# Reading a minibinder's interface with a FliJ family protein

Target, a flagellar FliJ family protein from unclassified Roseateles: MSVLIEKSLDTLIELRGRDLEARQADLAGKQVVCARIEANIERLHALMDGVSTAQAPSLAENTAAYKTSLLELAEGQRRELEQRRQHVEQAREAVLDAARRKQVLEQLLQQSRARAQFARQRQQQKQQDELATQMWSRRPA

Starting binder, a 71-residue minibinder: QSADSELLEFDIRLLRQLAALAKKNPAPPDFHEAIAALIEEFLEDADDDDDDADEVKKLFKRLRKVIRKRR

The site spans two helical stretches of the target, Gly29 to Val51 and Asn62 to Arg84, and the loop between them. The binder meets it with helix 1, a proline-rich loop and helix 2. All structures and outcomes here are computed, and none comes from an experiment.

Replacements are always in the binder. Each variant is made from, and compared with, the working design, meaning the best so far.

## Helix 1 and the loop

Is the variant with Glu6Leu, Leu7Ala and Phe31Met a stronger binder, a weaker one or unchanged?

Prediction: essentially unchanged, so the starting design stays. In helix 1, Leu6 keeps target Val33 but loses the salt bridge to Arg84, and Ala7 reaches only target Arg36. In helix 2, Met31 trades target Leu70 for Val51 while keeping Tyr66. New contacts from binder Asp11 to target Arg36 and Asn40 may offset the losses.

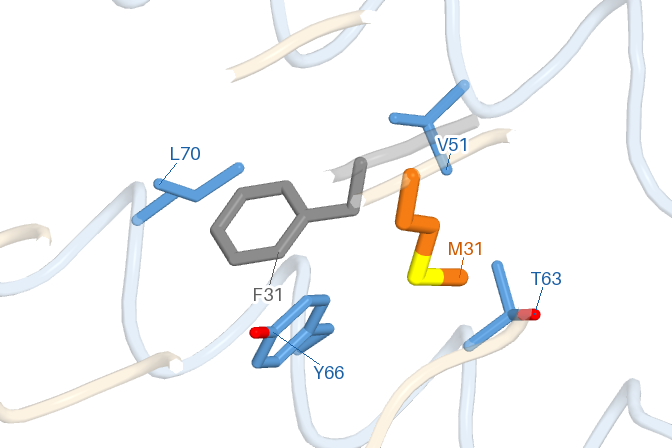
Phe31Met near target Val51, Tyr66 and Leu70, with the old side chain gray, the new one orange and target residues blue. Dashes in these pictures mark polar contacts in a single prediction; the text goes by what most predictions agree on, which may be fewer bonds.

Do Phe10Leu, Asn25Ile and Ala34Met weaken the interaction?

Prediction: no, it tightens greatly, and this becomes the working design. Leu10 settles against target Arg36 and Ile37, giving up the ring's contacts with Val33, Glu80 and Arg84. In the loop, Ile25 lies against target Asn62, Ala65 and Tyr66, with a backbone hydrogen bond to Tyr66. Met34 extends from helix 2 to target Leu47 and Gly50. The old Asn25 and Ala34 hardly reached the target, so added nonpolar contact is a plausible cause, though the credit cannot be divided.

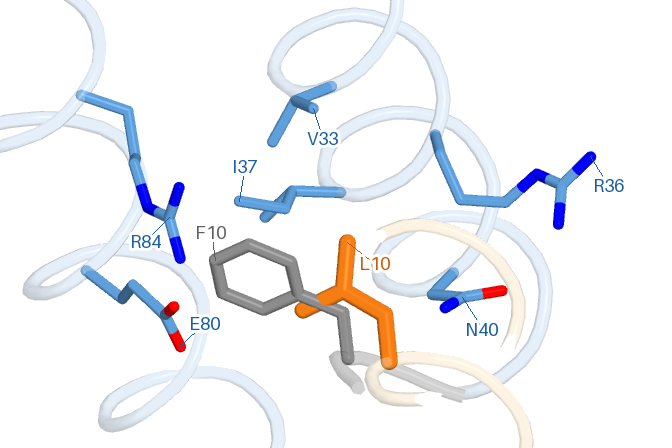
Phe10Leu near target Val33, Arg36, Ile37, Glu80 and Arg84.

Suppose Ala3Val, Leu7Glu and Leu18Met enter helix 1. What happens to binding?

Prediction: it weakens sharply, and the variant is dropped. The complex is too uncertain to read new contacts from. Ala3 had met target Gly29, Leu18 target Leu47, and Leu7 target Val32, Val33 and Arg36. A charge beside those valines may cost more than the earlier alanine did.

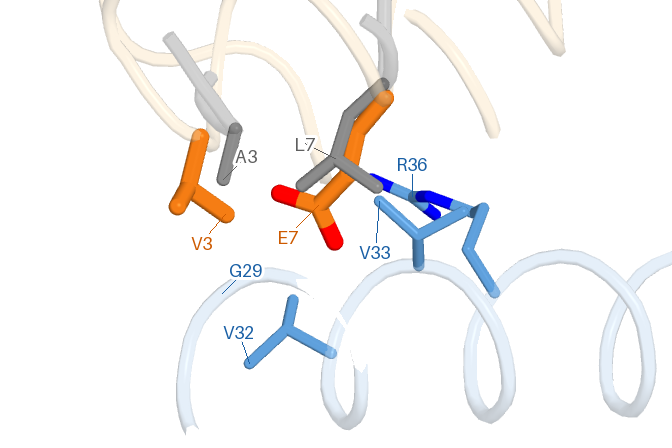
Leu7Glu and Ala3Val near target Gly29, Val32, Val33 and Arg36.

Is the variant with Ala3Val, Ile25Arg and Ala27Pro worse at binding than the working design?

Prediction: no, it is better, and all three carry forward. Val3 adds target Val32 to Gly29, suggesting that it was not the main trouble before. Arg25 gives up target Asn62 but keeps Ala65, Tyr66 and the backbone bond. Pro27 rests on target Tyr66 as alanine did, and may stiffen the loop. Binder Pro26 gains a backbone hydrogen bond to target Asn62, and binder Asp11 bonds to target Asn40.

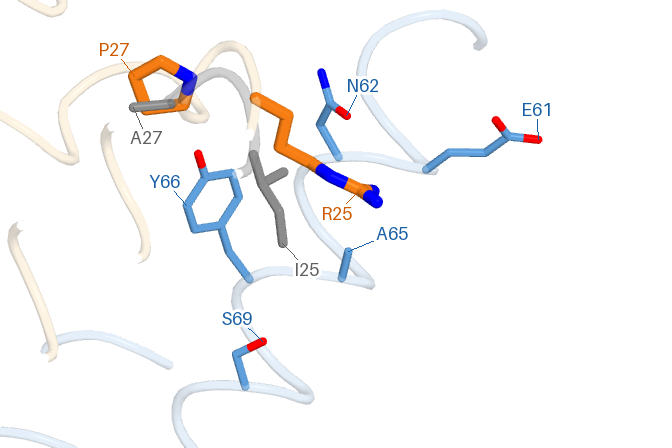
Ile25Arg and Ala27Pro near target Asn62, Ala65 and Tyr66.

## Helix 2 and the neighboring contacts

Could Gln17Leu, Pro28Ala and Leu38Tyr weaken the interaction?

Prediction: yes, severely, so none is kept. Leu17 still meets target Leu73, and Tyr38 keeps target Arg43 while adding a hydrogen bond to Asn40. But Ala28 loses the proline's hold on target Val51 and Tyr66, and binder Arg25, Leu10 and Phe42 also shed contacts. A loosened loop may outweigh the new bond.

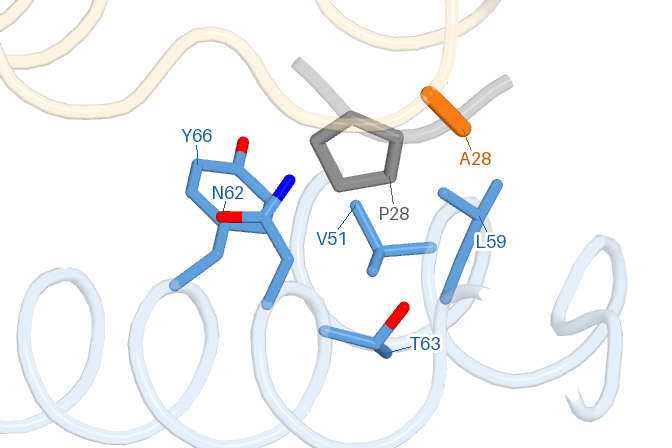
Pro28Ala near target Val51, Leu59 and Tyr66.

Do Glu6Gln, Leu38Ile and Lys65Glu hurt or help binding?

Prediction: they help, giving a new working design. Gln6 stays on target Val33 and exchanges the Arg84 salt bridge for a hydrogen bond. Ile38 adds target Leu47 to Arg43, perhaps because its branching fits better. Binder position 65, in helix 3, has no lasting target contact either way.

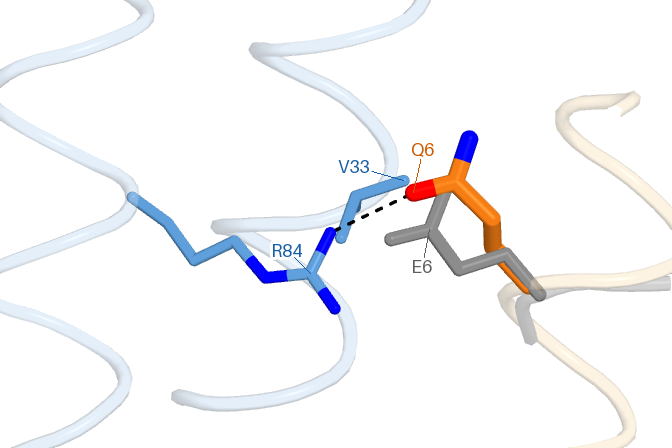
Glu6Gln near target Val33 and Arg84.

Where do Leu10Met, Gln17Asn and Phe42Ile belong: stronger, weaker or no change?

Prediction: weaker, and the working design stands. Met10 keeps target Ile37 but shifts from Arg36 to Val33, and binder Asp11 also loses packing against target Arg36. Asn17 retains target Leu73. Ile42, in helix 2, only grazes target Arg43, where phenylalanine lay against it. Poorer cover of both arginines may explain the decline.

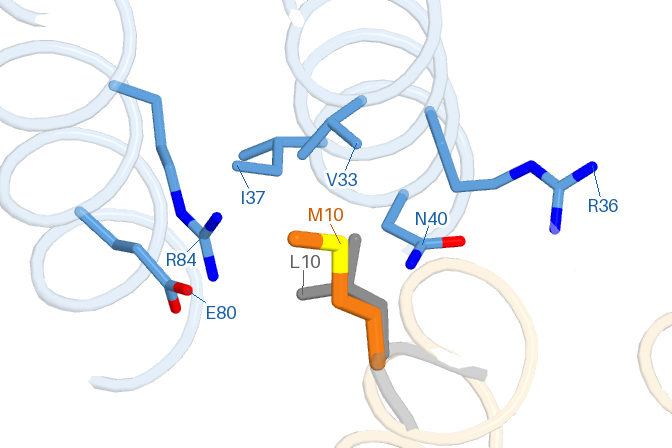
Leu10Met near target Val33, Arg36 and Ile37.

Do Arg13Glu, Arg25Lys and Ile38Pro loosen the binder's hold?

Prediction: yes, greatly, and they are discarded. The charge reversal at 13 in helix 1 removes a salt bridge to target Glu80. Lys25, though still positive, only brushes target Tyr66. Pro38 largely leaves target Arg43 and Leu47, and proline can distort a helix. Binder Asp11 and Leu18 lose contacts too.

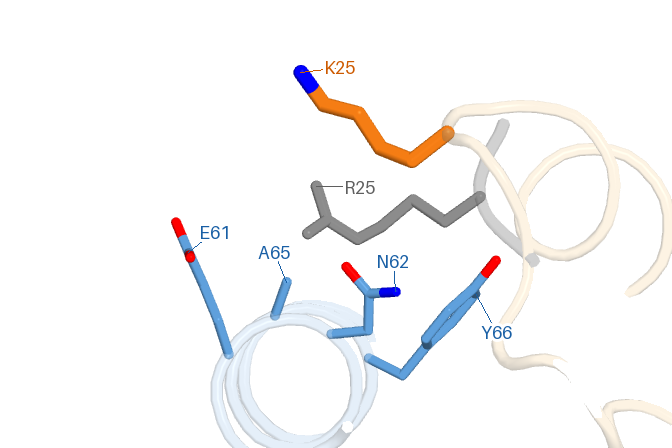
Arg25Lys near target Glu61, Ala65 and Tyr66.

Imagine introducing Ala22Val, Pro27Glu and Glu41Asn. How does binding respond?

Prediction: it falls steeply, so the working design remains. Val22, in helix 1, is as marginal to target Tyr66 as alanine was. Glu27 leaves that ring, and neutral Asn41 cannot form the salt bridge from helix 2 to target Arg43. Binder Pro28, Ile38 and Asp11 also lose packing, suggesting that the disturbance spreads.

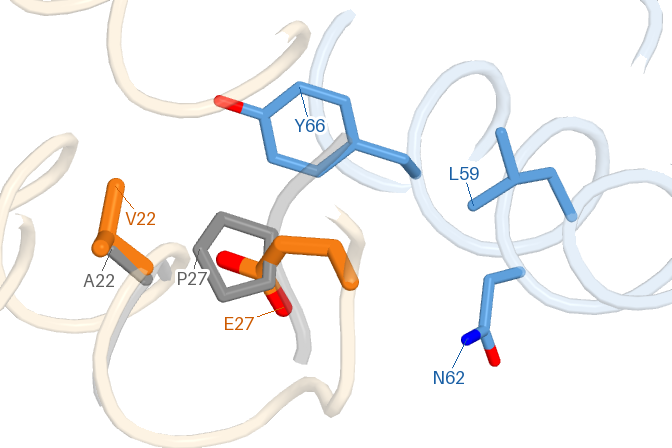
Pro27Glu and Ala22Val near target Asn62 and Tyr66.

## Along the face of helix 1

Does the variant with Leu10Met, Leu14Val and Arg25Asn bind worse than the working design?

Prediction: yes, far worse, and it is set aside without a reliable placement on the target. Leu14 had rested on target Asn40 and Leu44, which shorter valine may not reach. Met10 puts the leucine's fit against target Arg36 at risk again, and Asn25 restores a residue that originally made little contact with target Tyr66.

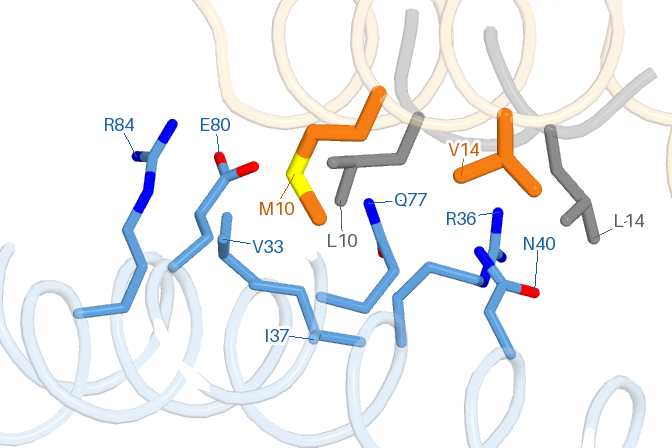
Leu10Met and Leu14Val near target Arg36, Ile37 and Asn40.

Might Leu18Lys, Pro29Ala and Met34Ile weaken the interaction?

Prediction: yes, by a wide margin, and none is adopted. The binding arrangement is uncertain. Leu18 and Met34 had both covered target Leu47, so a charge at one and a shorter reach at the other could spoil that nonpolar patch. Loop residue Pro29 had only skimmed target Gln55.

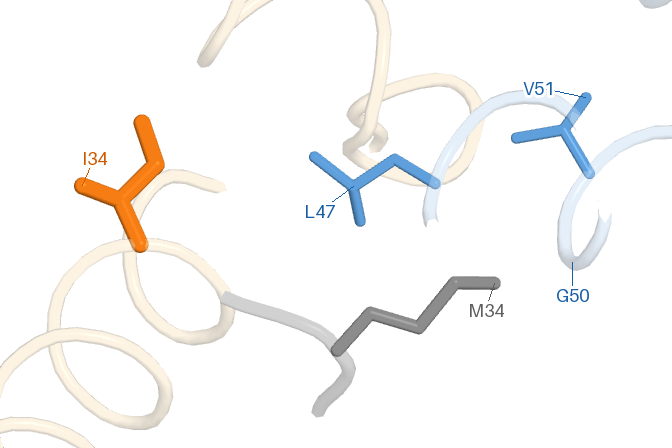
Met34Ile laid onto the working design's pose, near target Leu47, Gly50 and Val51.

Are Gln6Gly, Gln17Lys and Pro29Leu a help or a hindrance?

Prediction: a major hindrance, so the working design holds. With no dependable complex, we can only infer why. Glycine removes the side chain that met target Val33 and Arg84, and tends to destabilize helices. Lys17 would bring charge beside target Leu73, while Leu29 may relax the loop.

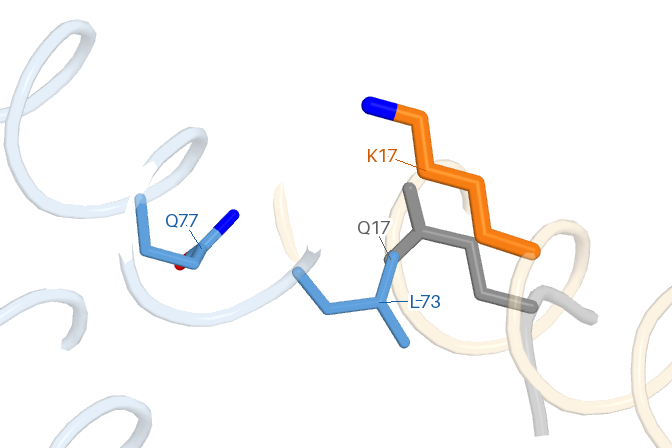
Gln17Lys near target Leu73 and Gln77.

How would you sort Gln6Met, Leu21Lys and Phe31Tyr: stronger, weaker or unchanged?

Prediction: much weaker, with no well-defined binding position, and the variant is dropped. Leu21, late in helix 1, had nestled against target Tyr66, Ser69 and Leu70, probably a poor setting for a charge. Tyr31 adds a hydroxyl near target Tyr66. Met6 cannot replace glutamine's bond to target Arg84, although an earlier variant tolerated leucine here.

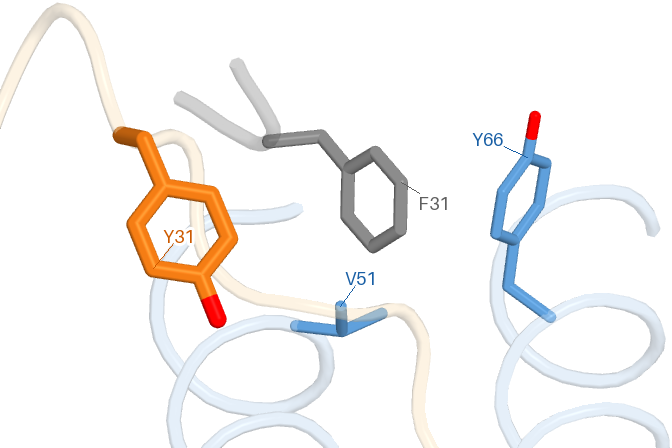
Phe31Tyr laid onto the working design's pose, near target Val51 and Tyr66.

## The loop and its flanking helices

Is the interaction weakened by Gln6Tyr, Ala22Ser and Pro28Leu?

Prediction: yes, drastically, and they go no further. The new contacts cannot be trusted. Pro28 had fitted among target Val51, Gln55 and Tyr66, and leucine lacks its backbone-constraining ring. Tyr6 may be bulky for the space by target Val33 and Arg84, while Ala22 had little contact to lose.

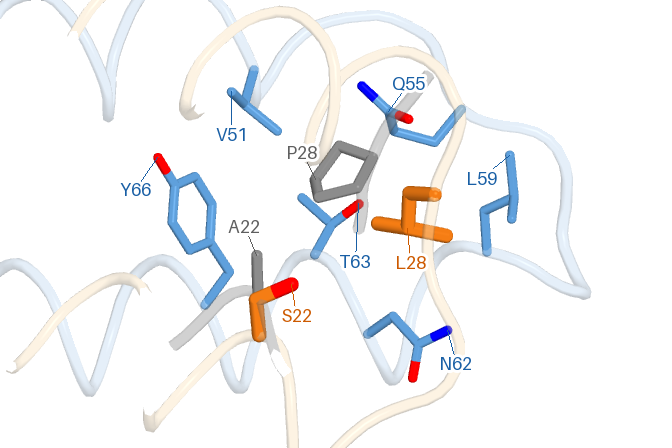
Pro28Leu and Ala22Ser near target Val51, Gln55 and Tyr66.

If the binder takes Leu14Phe, Leu21Arg and Arg25Pro, what becomes of binding?

Prediction: it weakens greatly, and the working design stays. Phe14 adds target Arg43 to Asn40 and Leu44. Arg21 gains hydrogen bonds to target Ser69 and reaches Leu73, but no longer lies against Tyr66 or Leu70. Pro25 loses its backbone bond to target Tyr66, and binder Asp11 its bond to target Asn40. The new contacts seem a poor exchange for covering the tyrosine.

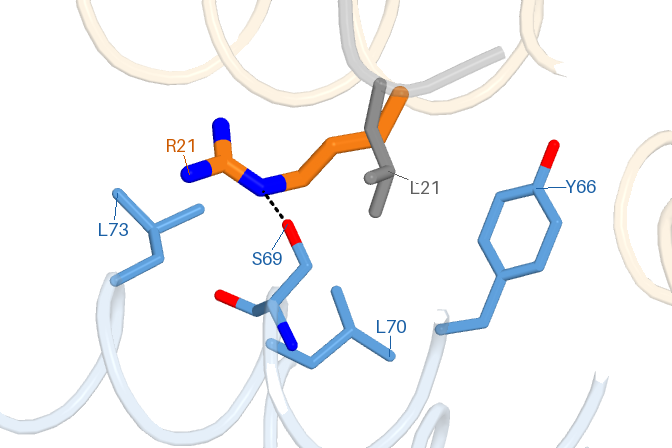
Leu21Arg near target Tyr66, Ser69, Leu70 and Leu73.

Does the variant with Leu14Arg, Pro26Ala and Pro27Phe fall behind the working design?

Prediction: yes, far behind, and it is not kept. How it would sit is unclear. Arg14 would put a charge against target Leu44 and near Arg43. Removing both prolines may also unsettle the loop where it meets target Asn62 and Tyr66.

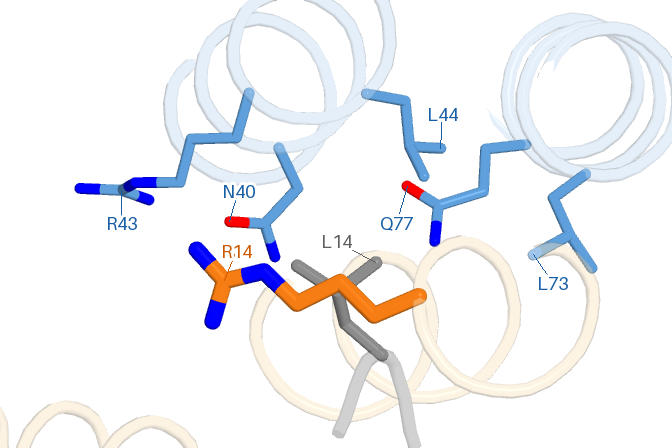
Leu14Arg laid onto the working design's pose, near target Asn40, Arg43 and Leu44.

Could Asp11Glu, Pro28Trp and Met34Trp reduce binding?

Prediction: yes, heavily, so the working design is unchanged. Glu11 keeps the salt bridge to target Arg36 but loses the bond to Asn40. Trp28 retains only target Val51, which Trp34 now reaches as well. Binder Leu10, Leu18 and Leu21 all lose contacts, suggesting that the large rings displace helix 1.

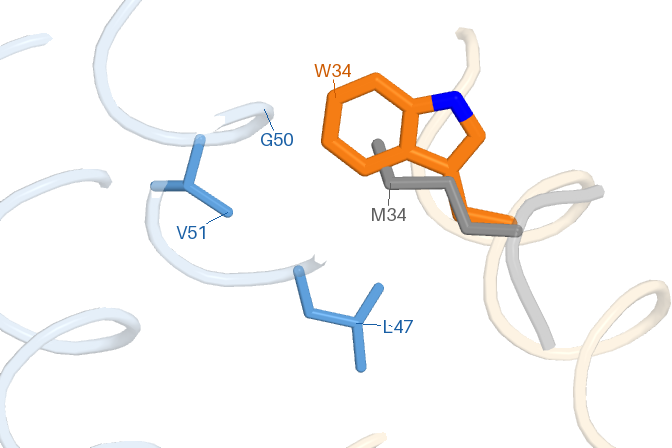
Met34Trp near target Leu47, Gly50 and Val51.

Would Val3Ile, Leu18Asp and Pro28Ile hurt or help?

Prediction: they hurt badly and are discarded, leaving no credible arrangement to inspect. Ile3 is a modest enlargement beside target Gly29 and Val32. Likelier causes are the charge of Asp18 against target Leu47 and the loss of Pro28's fit against target Tyr66.

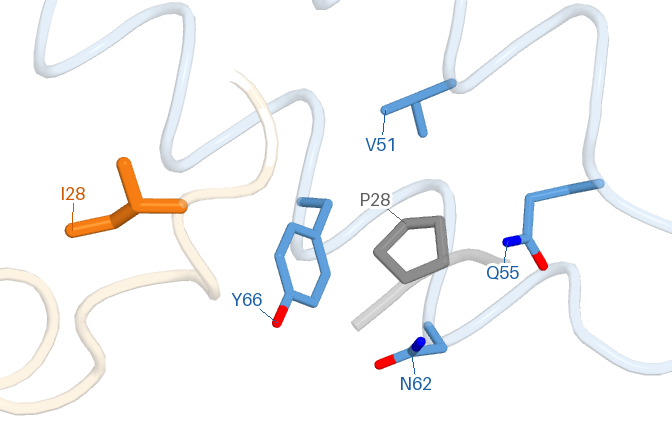
Pro28Ile laid onto the working design's pose, near target Val51, Gln55 and Tyr66.

## The interface as a whole

The best design overall carries Ala3Val, Glu6Gln, Phe10Leu, Asn25Arg, Ala27Pro, Ala34Met, Leu38Ile and Lys65Glu. It is predicted to bind far better than the start, and its interface is modelled with confidence.

Final sequence: QSVDSQLLELDIRLLRQLAALAKKRPPPPDFHEMIAAIIEEFLEDADDDDDDADEVKKLFKRLREVIRKRR

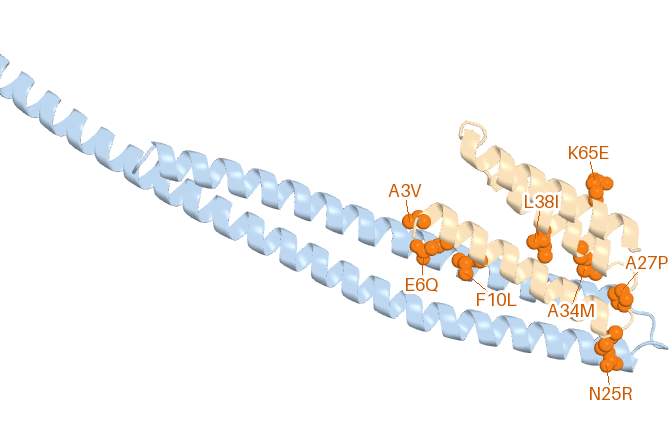
The final complex, with the target pale blue, the binder pale orange and side chains that differ from the start as orange spheres.

Because replacements came in groups, preferences at single positions are inferences. The predictions favor a nonpolar stripe on helix 1, with Val3 and leucines at 7, 10, 14, 18 and 21. In helix 2, Met34 and Ile38 join Leu18 around target Leu47. Target Tyr66 is best surrounded by binder Leu21, Arg25, Pro27, Pro28 and Phe31, with Pro26 bonding to target Asn62.

The favored polar residues have matching partners: binder Gln6 with target Arg84, Asp11 with target Arg36 and Asn40, and Arg13 with target Glu80. Target Arg43 takes the acidic binder residues Glu41 and Asp45, along with the ring of Phe42.

The predictions disfavor charges at binder positions 7, 14, 18 and 21, proline at 38, tryptophans at 28 and 34, and loss of the loop prolines, especially Pro28. They favor keeping the nonpolar fit around target Leu47 and Tyr66 over gaining a hydrogen bond at its expense.